The target was a MerR HTH family regulatory protein from Sulfidibacter corallicola, or possibly one domain of it. Its binding site was largely helical, with nonpolar side chains interspersed with charged ones, and the binder was a nanobody.

Target sequence: MTVQKPSELIFQELSSFAKKHNLNLSVKELSTWAERMFTRLNGQLVTHKEAAAMLGVSPEMMHHYRKDALIEGIPKNPHAARPHWLYQLCDVLQLKSYRASLRAKRQTSGQA

Starting nanobody: EVQLVESGGGLVQAGGSLRLSCVASGITAGPDFVAWYRQPPGNERDWVATIILDEGLYADSVKGRFTVSRDNAKNTLYLQMNSLEPEDTATYYCWDFIFGIWGQGTLVTVSS

The predicted pose of the binder on its target:
């Protein structure tokens, strides 16, 4: 399974938005915006609650994702017994896309 | 808690102006990709305007009359609406691309 790069995920979302609203944007313009948006978002951290909201899941489910190594957690205080967890924003976007692809495969698995 | 709250709606005479606000709370990444939609009475929700990386994109029906802007220090997106017409009467919503959330809406009524 190939993991999509965050800039490719952003490009796909921007392309869908442009098509939906009949915006006359070239592939080059969309690619430029996707790369620039990735540059602004890269390195940004989100809290455990923010990550859960982005994914549409409970904070408890975020703990399961971290324990199953689906996303890397960054402890705010690495010496705390129960640390507050942070996540790379781009990792959360990548996990969101991965979950969407799994749902799409389940919808079509009975036909393949 | 991640929320979007719209405000600034009200009753205004045709030809008037109104500025809507969309305040994002519980978000550390800021409102980098936010869209304004509106739902006229008895109709579907229509796209109005979007800000991407400090650039505004607009539906044809509002070009030249509406302007999006943002204030990162206040975590707020604005929609400046000028030369309002009765057809602009609608509930206006903001939507955040990154977190996938909607606000509650703010009602704008334009009377002749």
């Amino acid at each position: 399974m190939t993991v999509q790069k965050p800039s490719e995920l952003i490009f796909q979302e921007l392309s869908s938005f442009a098509k939906k609203h009949n915006l006359n944007l070239s592939v080059k313009e969309l690619s430029t915006w996707a790369e620039r948006m990735f540059t602004r978002l890269n390195g940004q951290l989100v809290t455990h609650k923010e990550a859960a909201a982005m994914l549409g899941v409970s904070p408890e489910m975020m703990h399961h994702y971290r324990k199953d190594a689906l996303i890397e957690g960054i402890p705010k205080n690495p010496h705390a017994a129960r640390p507050h967890w942070l996540y790379q924003l781009c990792d959360v976007l990548q996990l969101k896309s991965y979950r969407a692809s799994l749902r799409a495969k389940r919808q079509t698995s009975g036909q393949a | 808690e991640v929320q979007l709250v719209e405000s600034g709606g009200g009753l205004v005479q045709a030809g008037g102006s109104l500025r809507l606000s969309c305040v994002a709370s519980g978000i550390t990444a800021g409102p980098d990709f936010v869209a304004w939609y509106r739902q006229p009475p008895g109709n579907e929700r229509d796209w109005v305007a979007t800000i991407i990386l400090d650039e505004g994109l607009y539906a044809d029906s509002v070009k030249g009359r509406f302007t999006v802007s943002r204030d990162n220090a206040k975590n707020t997106l604005y929609l400046q609406m000028n030369s309002l017409e009765p057809e602009d009467t609608a509930t206006y919503y903001c939507w955040d691309f990154i977190f996938g959330i909607w606000g509650q809406g703010t009602l704008v009524t334009v009377s002749s």

All structures and binding effects described here were predicted by computation, and none was measured. Residues are numbered sequentially along each chain, not by an antibody scheme.

Initially, the binder's CDR1 loop reached target Phe17, Arg40 and Glu50, CDR2 lay against target Trp33 and its neighbours, and CDR3 met target Glu13, Glu50 and Met54. A script chose the substitutions, and each variant was compared with its parent, the best design at that point.

The first variant changed Ile52 to Arg, Leu57 to Phe and Ile98 to Asp. Ile52 and Leu57 in CDR2 had rested on target Trp33, while Ile98 in CDR3 grazed a patch including target Leu41, Met54 and Leu89. With these substitutions, the binder was predicted to bind far less tightly. It could not be placed reliably on the target. Putting charges against nonpolar surfaces was a plausible cause, although the three effects could not be separated.

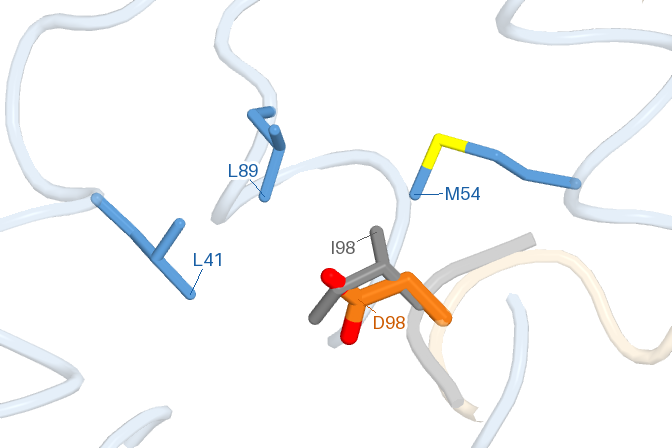
Ile98 to Asp, overlaid on the parent's pose, with the old side chain gray, the new one orange and target Leu41, Met54 and Leu89 blue. Each close-up shows one of several predicted models, with close polar atoms joined by dashes; the discussion ignores those that don't recur across predictions.

In CDR3, Phe99, which contacted target Glu50 and Met54, was changed to Trp. The modelled interaction benefited, and this variant became the parent. Trp99 lay against target Val46, Met54 and Leu89, suggesting that the larger indole covered this hydrophobic patch better. The gain came despite the loss of hydrogen bonding between binder Thr28 and target Glu50.

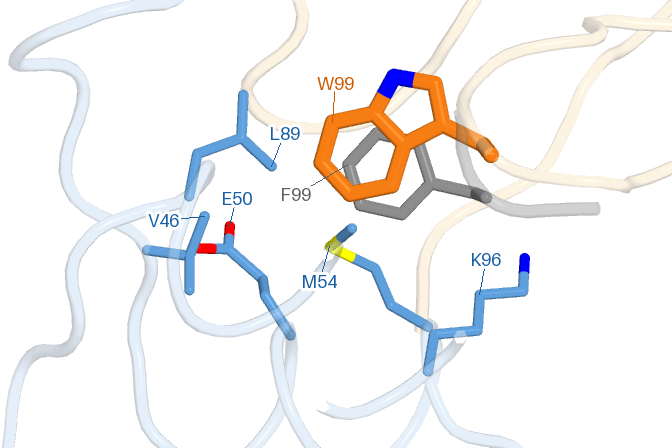
Phe99 to Trp, with target Val46, Glu50, Met54, Leu89 and Lys96.

The next variant combined Phe33 to Asn, Thr50 to Gln and Glu55 to Ile. Phe33 in CDR1 had touched target Glu13, Leu14, Phe17 and Met37, while Thr50 and Glu55 in CDR2 met target Phe17 and Trp33, respectively. With these introduced, the predicted affinity fell sharply. No dependable binding arrangement emerged. Two polar amides may have been poorly accommodated around target Phe17, but no single substitution could be blamed.

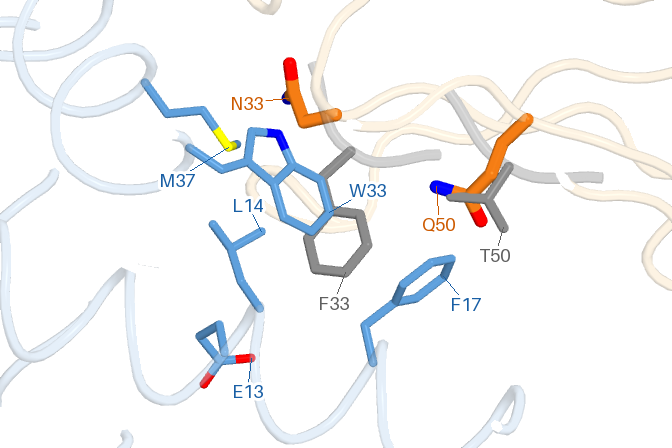
Phe33 to Asn and Thr50 to Gln, with target Leu14, Phe17, Trp33 and Met37.

Gly26 to Leu and Pro31 to Leu, both in CDR1, were tried with Ile98 to Leu. Gly26 had grazed target Glu50, Pro31 had no consistent partner, and Ile98 contacted target Ile10 and Leu93. The binder appeared in the prediction to bind more tightly, and all three were carried forward. Leu98 now met target Leu41, while the CDR1 leucines added no contact. A better fit at position 98 or an altered CDR1 shape could have been responsible.

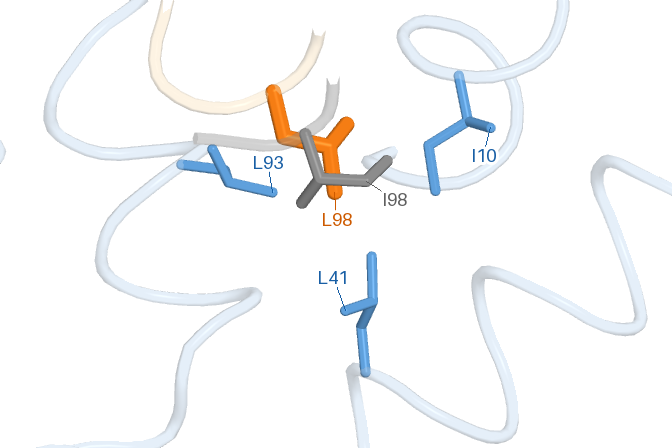
Ile98 to Leu, with target Ile10, Leu41 and Leu93.

Binder Leu98, resting on target Leu41, was then changed to Val. The computed interaction was essentially unaffected, and the parent was kept. Val98 reached target Leu41 and Leu89, so a shorter aliphatic side chain apparently served this patch about as well.

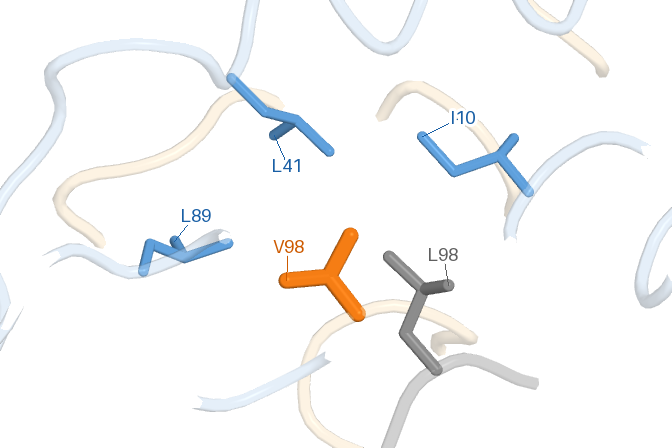
Leu98 to Val, with target Ile10, Leu41 and Leu89.

In CDR1, Ala29, in marginal contact with target Leu41, Gln44 and Leu89, was changed to Pro. The predicted affinity held steady, and Ala was retained. Pro29 settled against target Arg40 and Gln44, but contact with such flexible polar side chains probably offered little.

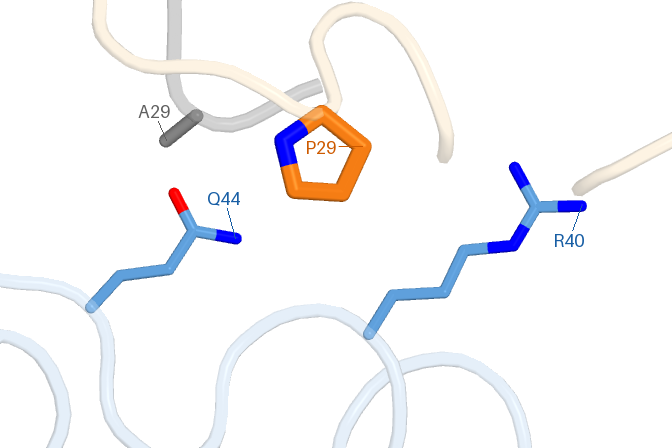
Ala29 to Pro, with the parent overlaid on the new pose beside target Arg40 and Gln44.

Asp32 to Val, Thr50 to Trp and Glu55 to Met were introduced together. Asp32 in CDR1 had touched target Met37 and formed a salt bridge with target Arg40, while Thr50 and Glu55 met target Phe17 and Trp33. The binder was predicted to bind much less tightly. Val32 contacted target Arg40 and Leu41, Trp50 spanned target Leu14 and Phe17, and Met55 stayed on target Trp33. The salt bridge was gone, but the bulk of Trp50 was another possible cause, and this variant could not distinguish them.

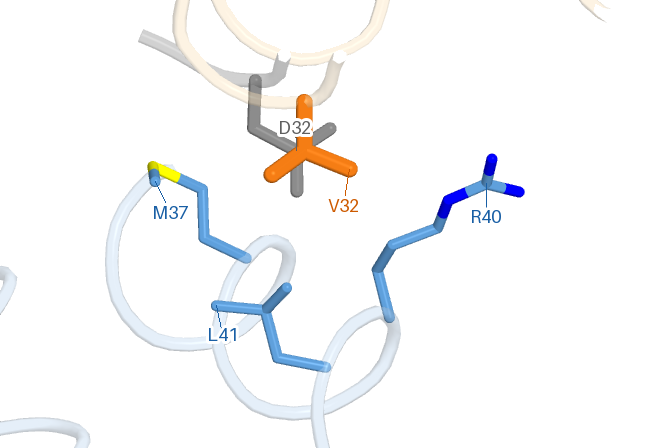
Asp32 to Val, with target Met37, Arg40 and Leu41.

Another variant paired Ile27 to Thr with Thr50 to Leu. Ile27 in CDR1 had brushed target Glu50 and Met54, and Thr50 adjoined target Phe17. The modelled interaction suffered. Thr27 made no lasting contact, whereas Leu50 remained on target Phe17. Either the loss of a peripheral contact or a poorer fit at position 50 might have accounted for this.

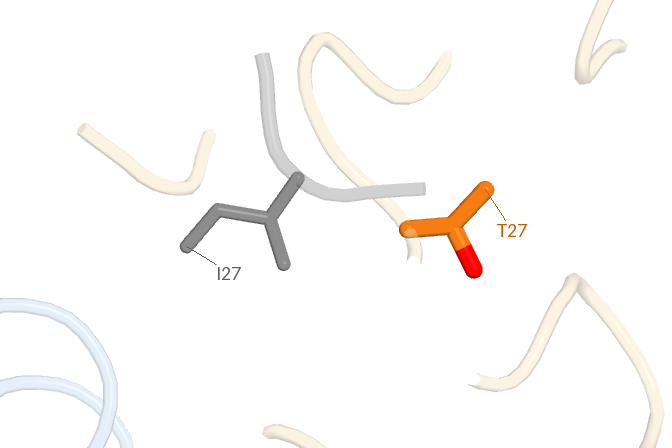
Ile27 to Thr, with the parent overlaid on the new pose and no target residue near enough to draw.

Glu55 to Ser and Leu98 to Ile altered residues that touched target Trp33 and Leu41, respectively. With both introduced, the computed affinity stayed about level, and neither was kept. Each new residue retained its predecessor's partner, implying that position 55 did not need its charge and that position 98 accepted either isomer.

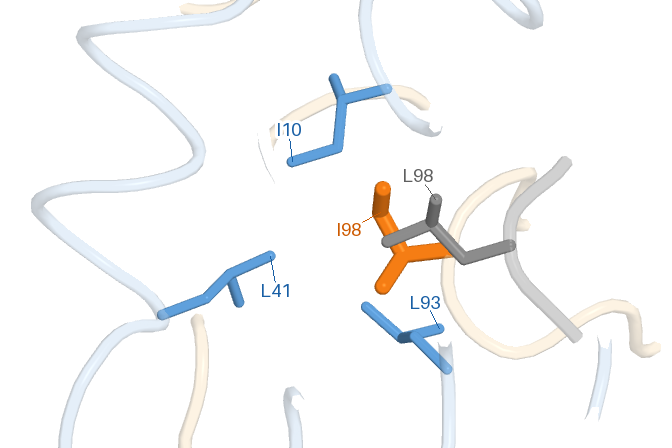
Leu98 to Ile, with target Ile10, Leu41 and Leu93.

Ala29 to Leu, Asp32 to Val and Phe97 to Gln followed. Ala29 had lain loosely by target Leu41, Gln44 and Leu89, Asp32 paired with target Arg40, and Phe97 in CDR3 skimmed target Glu13. The binder was expected to bind about as tightly, so the parent stood. Leu29 remained peripheral, Val32 contacted target Met37, Arg40 and Leu41, and Gln97 hydrogen-bonded to target Glu13. The salt bridge thus seemed dispensable or replaceable, which shifted suspicion for the earlier Val32 variant toward its other substitutions, particularly Trp50.

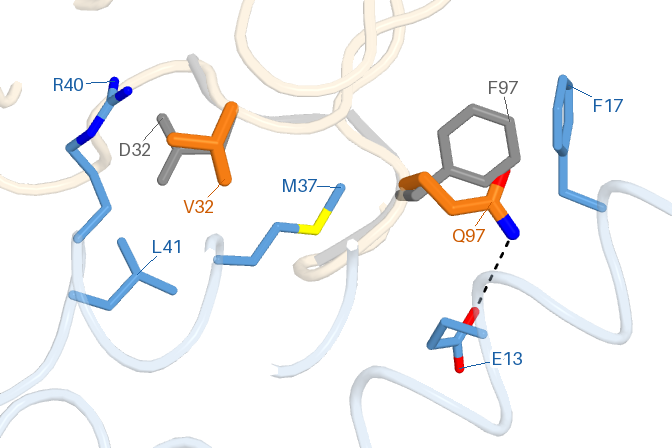
Asp32 to Val and Phe97 to Gln, with target Glu13, Phe17, Met37, Arg40 and Leu41.

Binder Ile27, lightly touching target Glu50 and Met54, was next changed to Gly. The predicted interaction was largely unaffected, and Ile stayed. Gly27 had no stable target contact. Since the whole side chain could be removed, it probably contributed little.

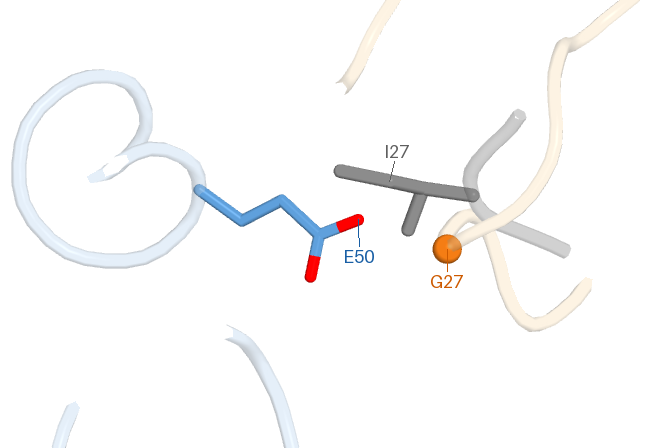
Ile27 to Gly near target Glu50, with the parent overlaid on the new pose.

Thr50 to Ile and Leu98 to Phe replaced residues lying against target Phe17 and Leu41. With this pair, the modelled affinity fell steeply. Ile50 still met target Phe17, and Phe98 reached target Ile10, Met37, Leu41 and Leu93, with a backbone hydrogen bond to target Lys96. Binder Ile52, however, lost target Leu14. The added contacts did not explain the decline, although the larger residues may have disturbed how the binder sat.

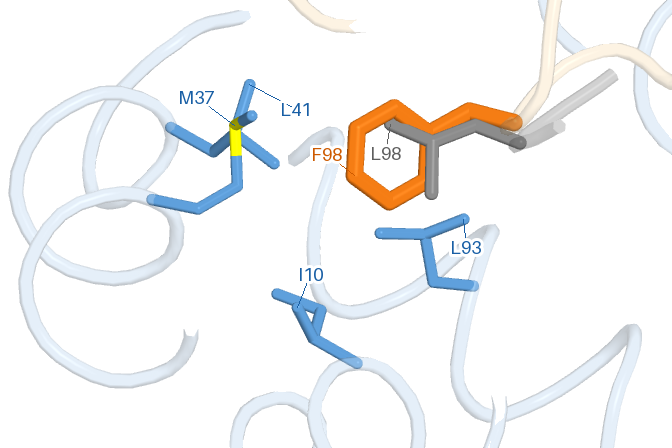
Leu98 to Phe, with target Ile10, Met37, Leu41 and Leu93.

In CDR2, Leu53, which lay across target Trp33, Arg36 and Met37, was changed to Tyr. The computed interaction suffered. Tyr53 kept those partners and hydrogen-bonded to the backbone of target Met37. Further hydrogen bonds appeared elsewhere, but binder Ile52 again lost target Leu14. The ring may have forced an adjustment that cost more than the new bonds returned.

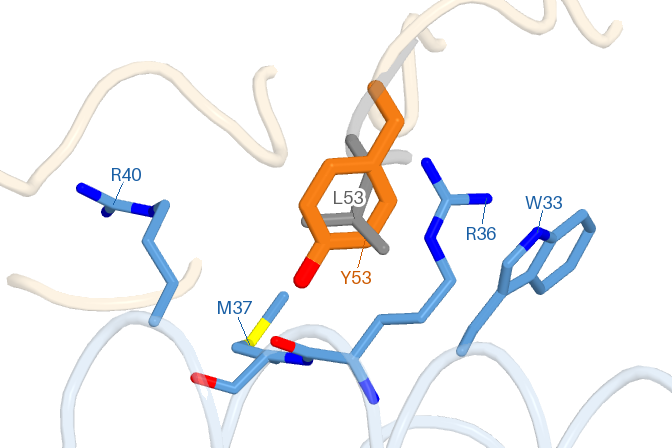
Leu53 to Tyr, with target Trp33, Arg36, Met37 and Arg40.

Thr50 to Leu was then examined alone, at the position facing target Phe17. The binder was predicted to bind less tightly. Leu50 touched target Phe17 and Trp33, and although some contacts formed elsewhere, binder Phe33, Ile52 and Leu53 lost target Phe17, Leu14 and Met37, respectively. A larger residue here probably displaced its neighbours, consistent with the losses in the variants carrying Gln, Trp or Ile.

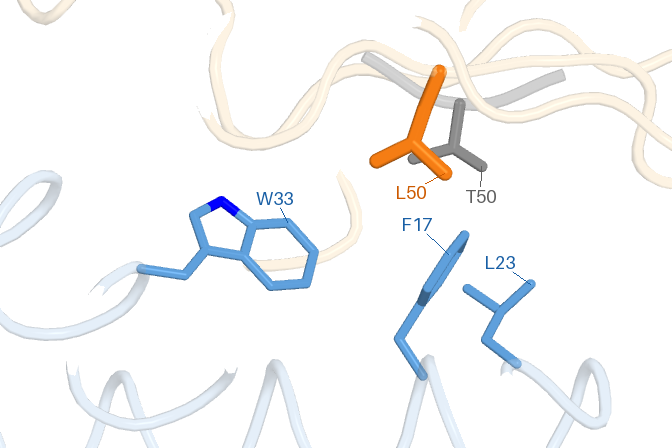
Thr50 to Leu, with target Phe17, Leu23 and Trp33.

Leu57 to Phe was combined with Phe97 to Ile. In the parent, Leu57 contacted target Phe17, and Phe97 only grazed target Glu13. With both introduced, the predicted affinity rose, and the variant became the parent. Phe57 reached target Trp33 and the target loop residues Leu23 and Leu25, while Ile97 took up contact with target Phe17. Together they seemed to extend hydrophobic coverage, though neither could be credited alone.

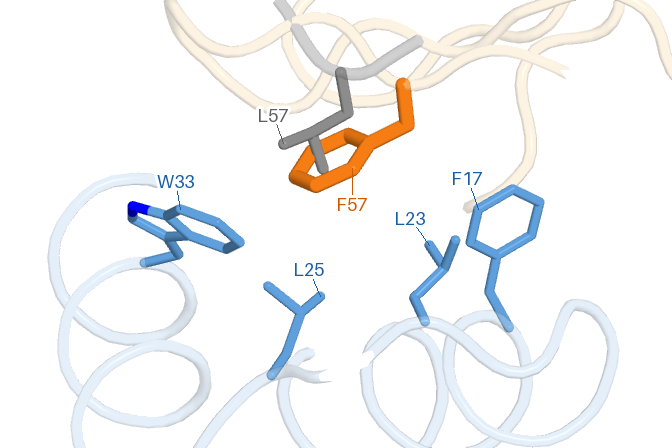
Leu57 to Phe, with target Phe17, Leu23, Leu25 and Trp33.

Asp54 to Gly in CDR2 was paired with Gly100 to Ala in CDR3. Asp54 had formed a salt bridge with target Arg36, and Gly100 brushed target Lys96. In the model, the binder appeared to bind less tightly. Neither new residue held a persistent contact, and binder Leu53 lost target Met37. Removal of the charge pair was a plausible cause, as was a change in either loop's backbone preferences.

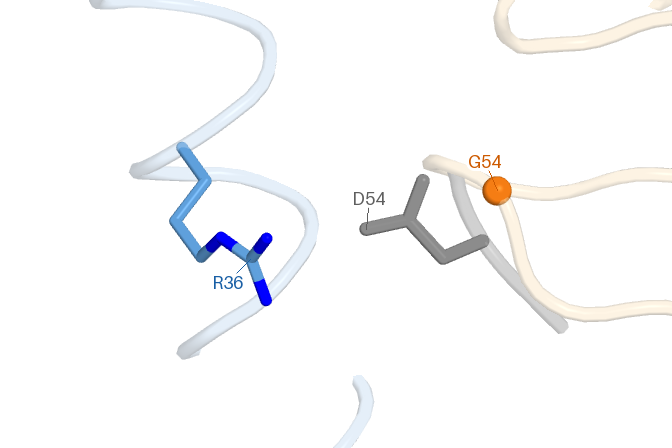
Asp54 to Gly, with target Arg36.

Binder Phe33, in contact with target Glu13, Leu14, Phe17 and Met37, was changed to Ala. The predicted interaction benefited, and the substitution was carried forward. Ala33 retained only target Met37, but binder Ala35, Tyr37 and Trp47 gained contact with target Phe17, His21 and Leu23, respectively. Removing the ring probably let the neighbouring surface settle closer. The earlier Asn33 variant was therefore unlikely to have suffered merely from lacking it.

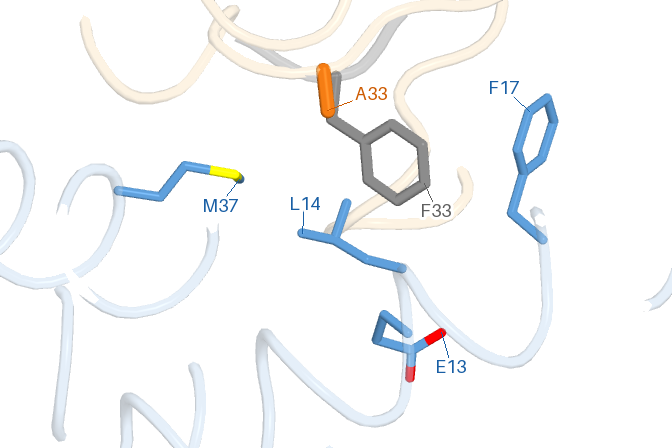
Phe33 to Ala, with target Glu13, Leu14, Phe17 and Met37.

Binder Leu53, spanning target Trp33, Arg36 and Met37, was changed to Ile. The computed affinity held roughly steady, and Leu was retained. Ile53 touched only target Trp33, and binder Glu55 came near the similarly charged target Glu29. The contacts did not explain why these changes were tolerated.

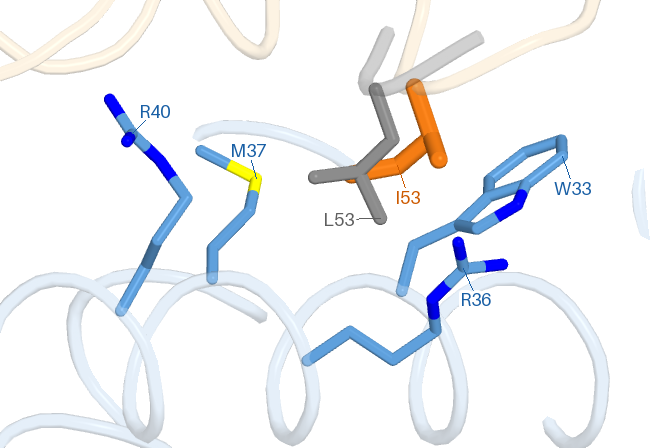
Leu53 to Ile, with target Trp33, Arg36, Met37 and Arg40.

The best design overall carried Gly26 to Leu, Pro31 to Leu, Phe33 to Ala, Leu57 to Phe, Phe97 to Ile, Ile98 to Leu and Phe99 to Trp. It was predicted to bind far better than the starting nanobody, with a confidently modelled interface.

Final nanobody: EVQLVESGGGLVQAGGSLRLSCVASLITAGLDAVAWYRQPPGNERDWVATIILDEGFYADSVKGRFTVSRDNAKNTLYLQMNSLEPEDTATYYCWDILWGIWGQGTLVTVSS

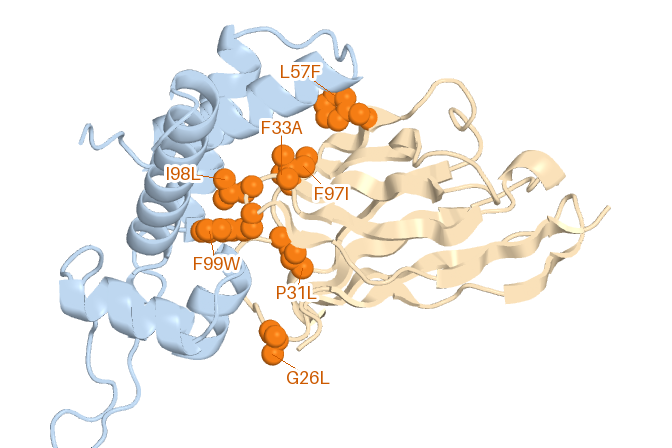
The final complex, with the target pale blue, the binder pale orange and side chains differing from the start as orange spheres.

Taken together, the predictions favoured a binder that covered two hydrophobic regions without crowding them. At one, Trp at binder position 99 lay against target Met54, Leu89, Val92, Leu93 and Lys96, beside an aliphatic Leu, Ile or Val at 98. At the other, around target Phe17 and Trp33, they favoured small residues at binder positions 33 and 50, aliphatic ones at 52 and 53, and Phe57 together with Ile97, supported by framework Tyr37 and Trp47. Binder Asp32 and Asp54 could pair with target Arg40 and Arg36, although the first seemed replaceable and the second pairing was absent from the final model. The predictions disfavoured enlarging Thr50, placing Tyr at 53 and, on the evidence of combined substitutions only, placing charges at 52 and 98 or Phe at 98. The fit of the whole surface appeared to matter more than the contacts any one side chain added.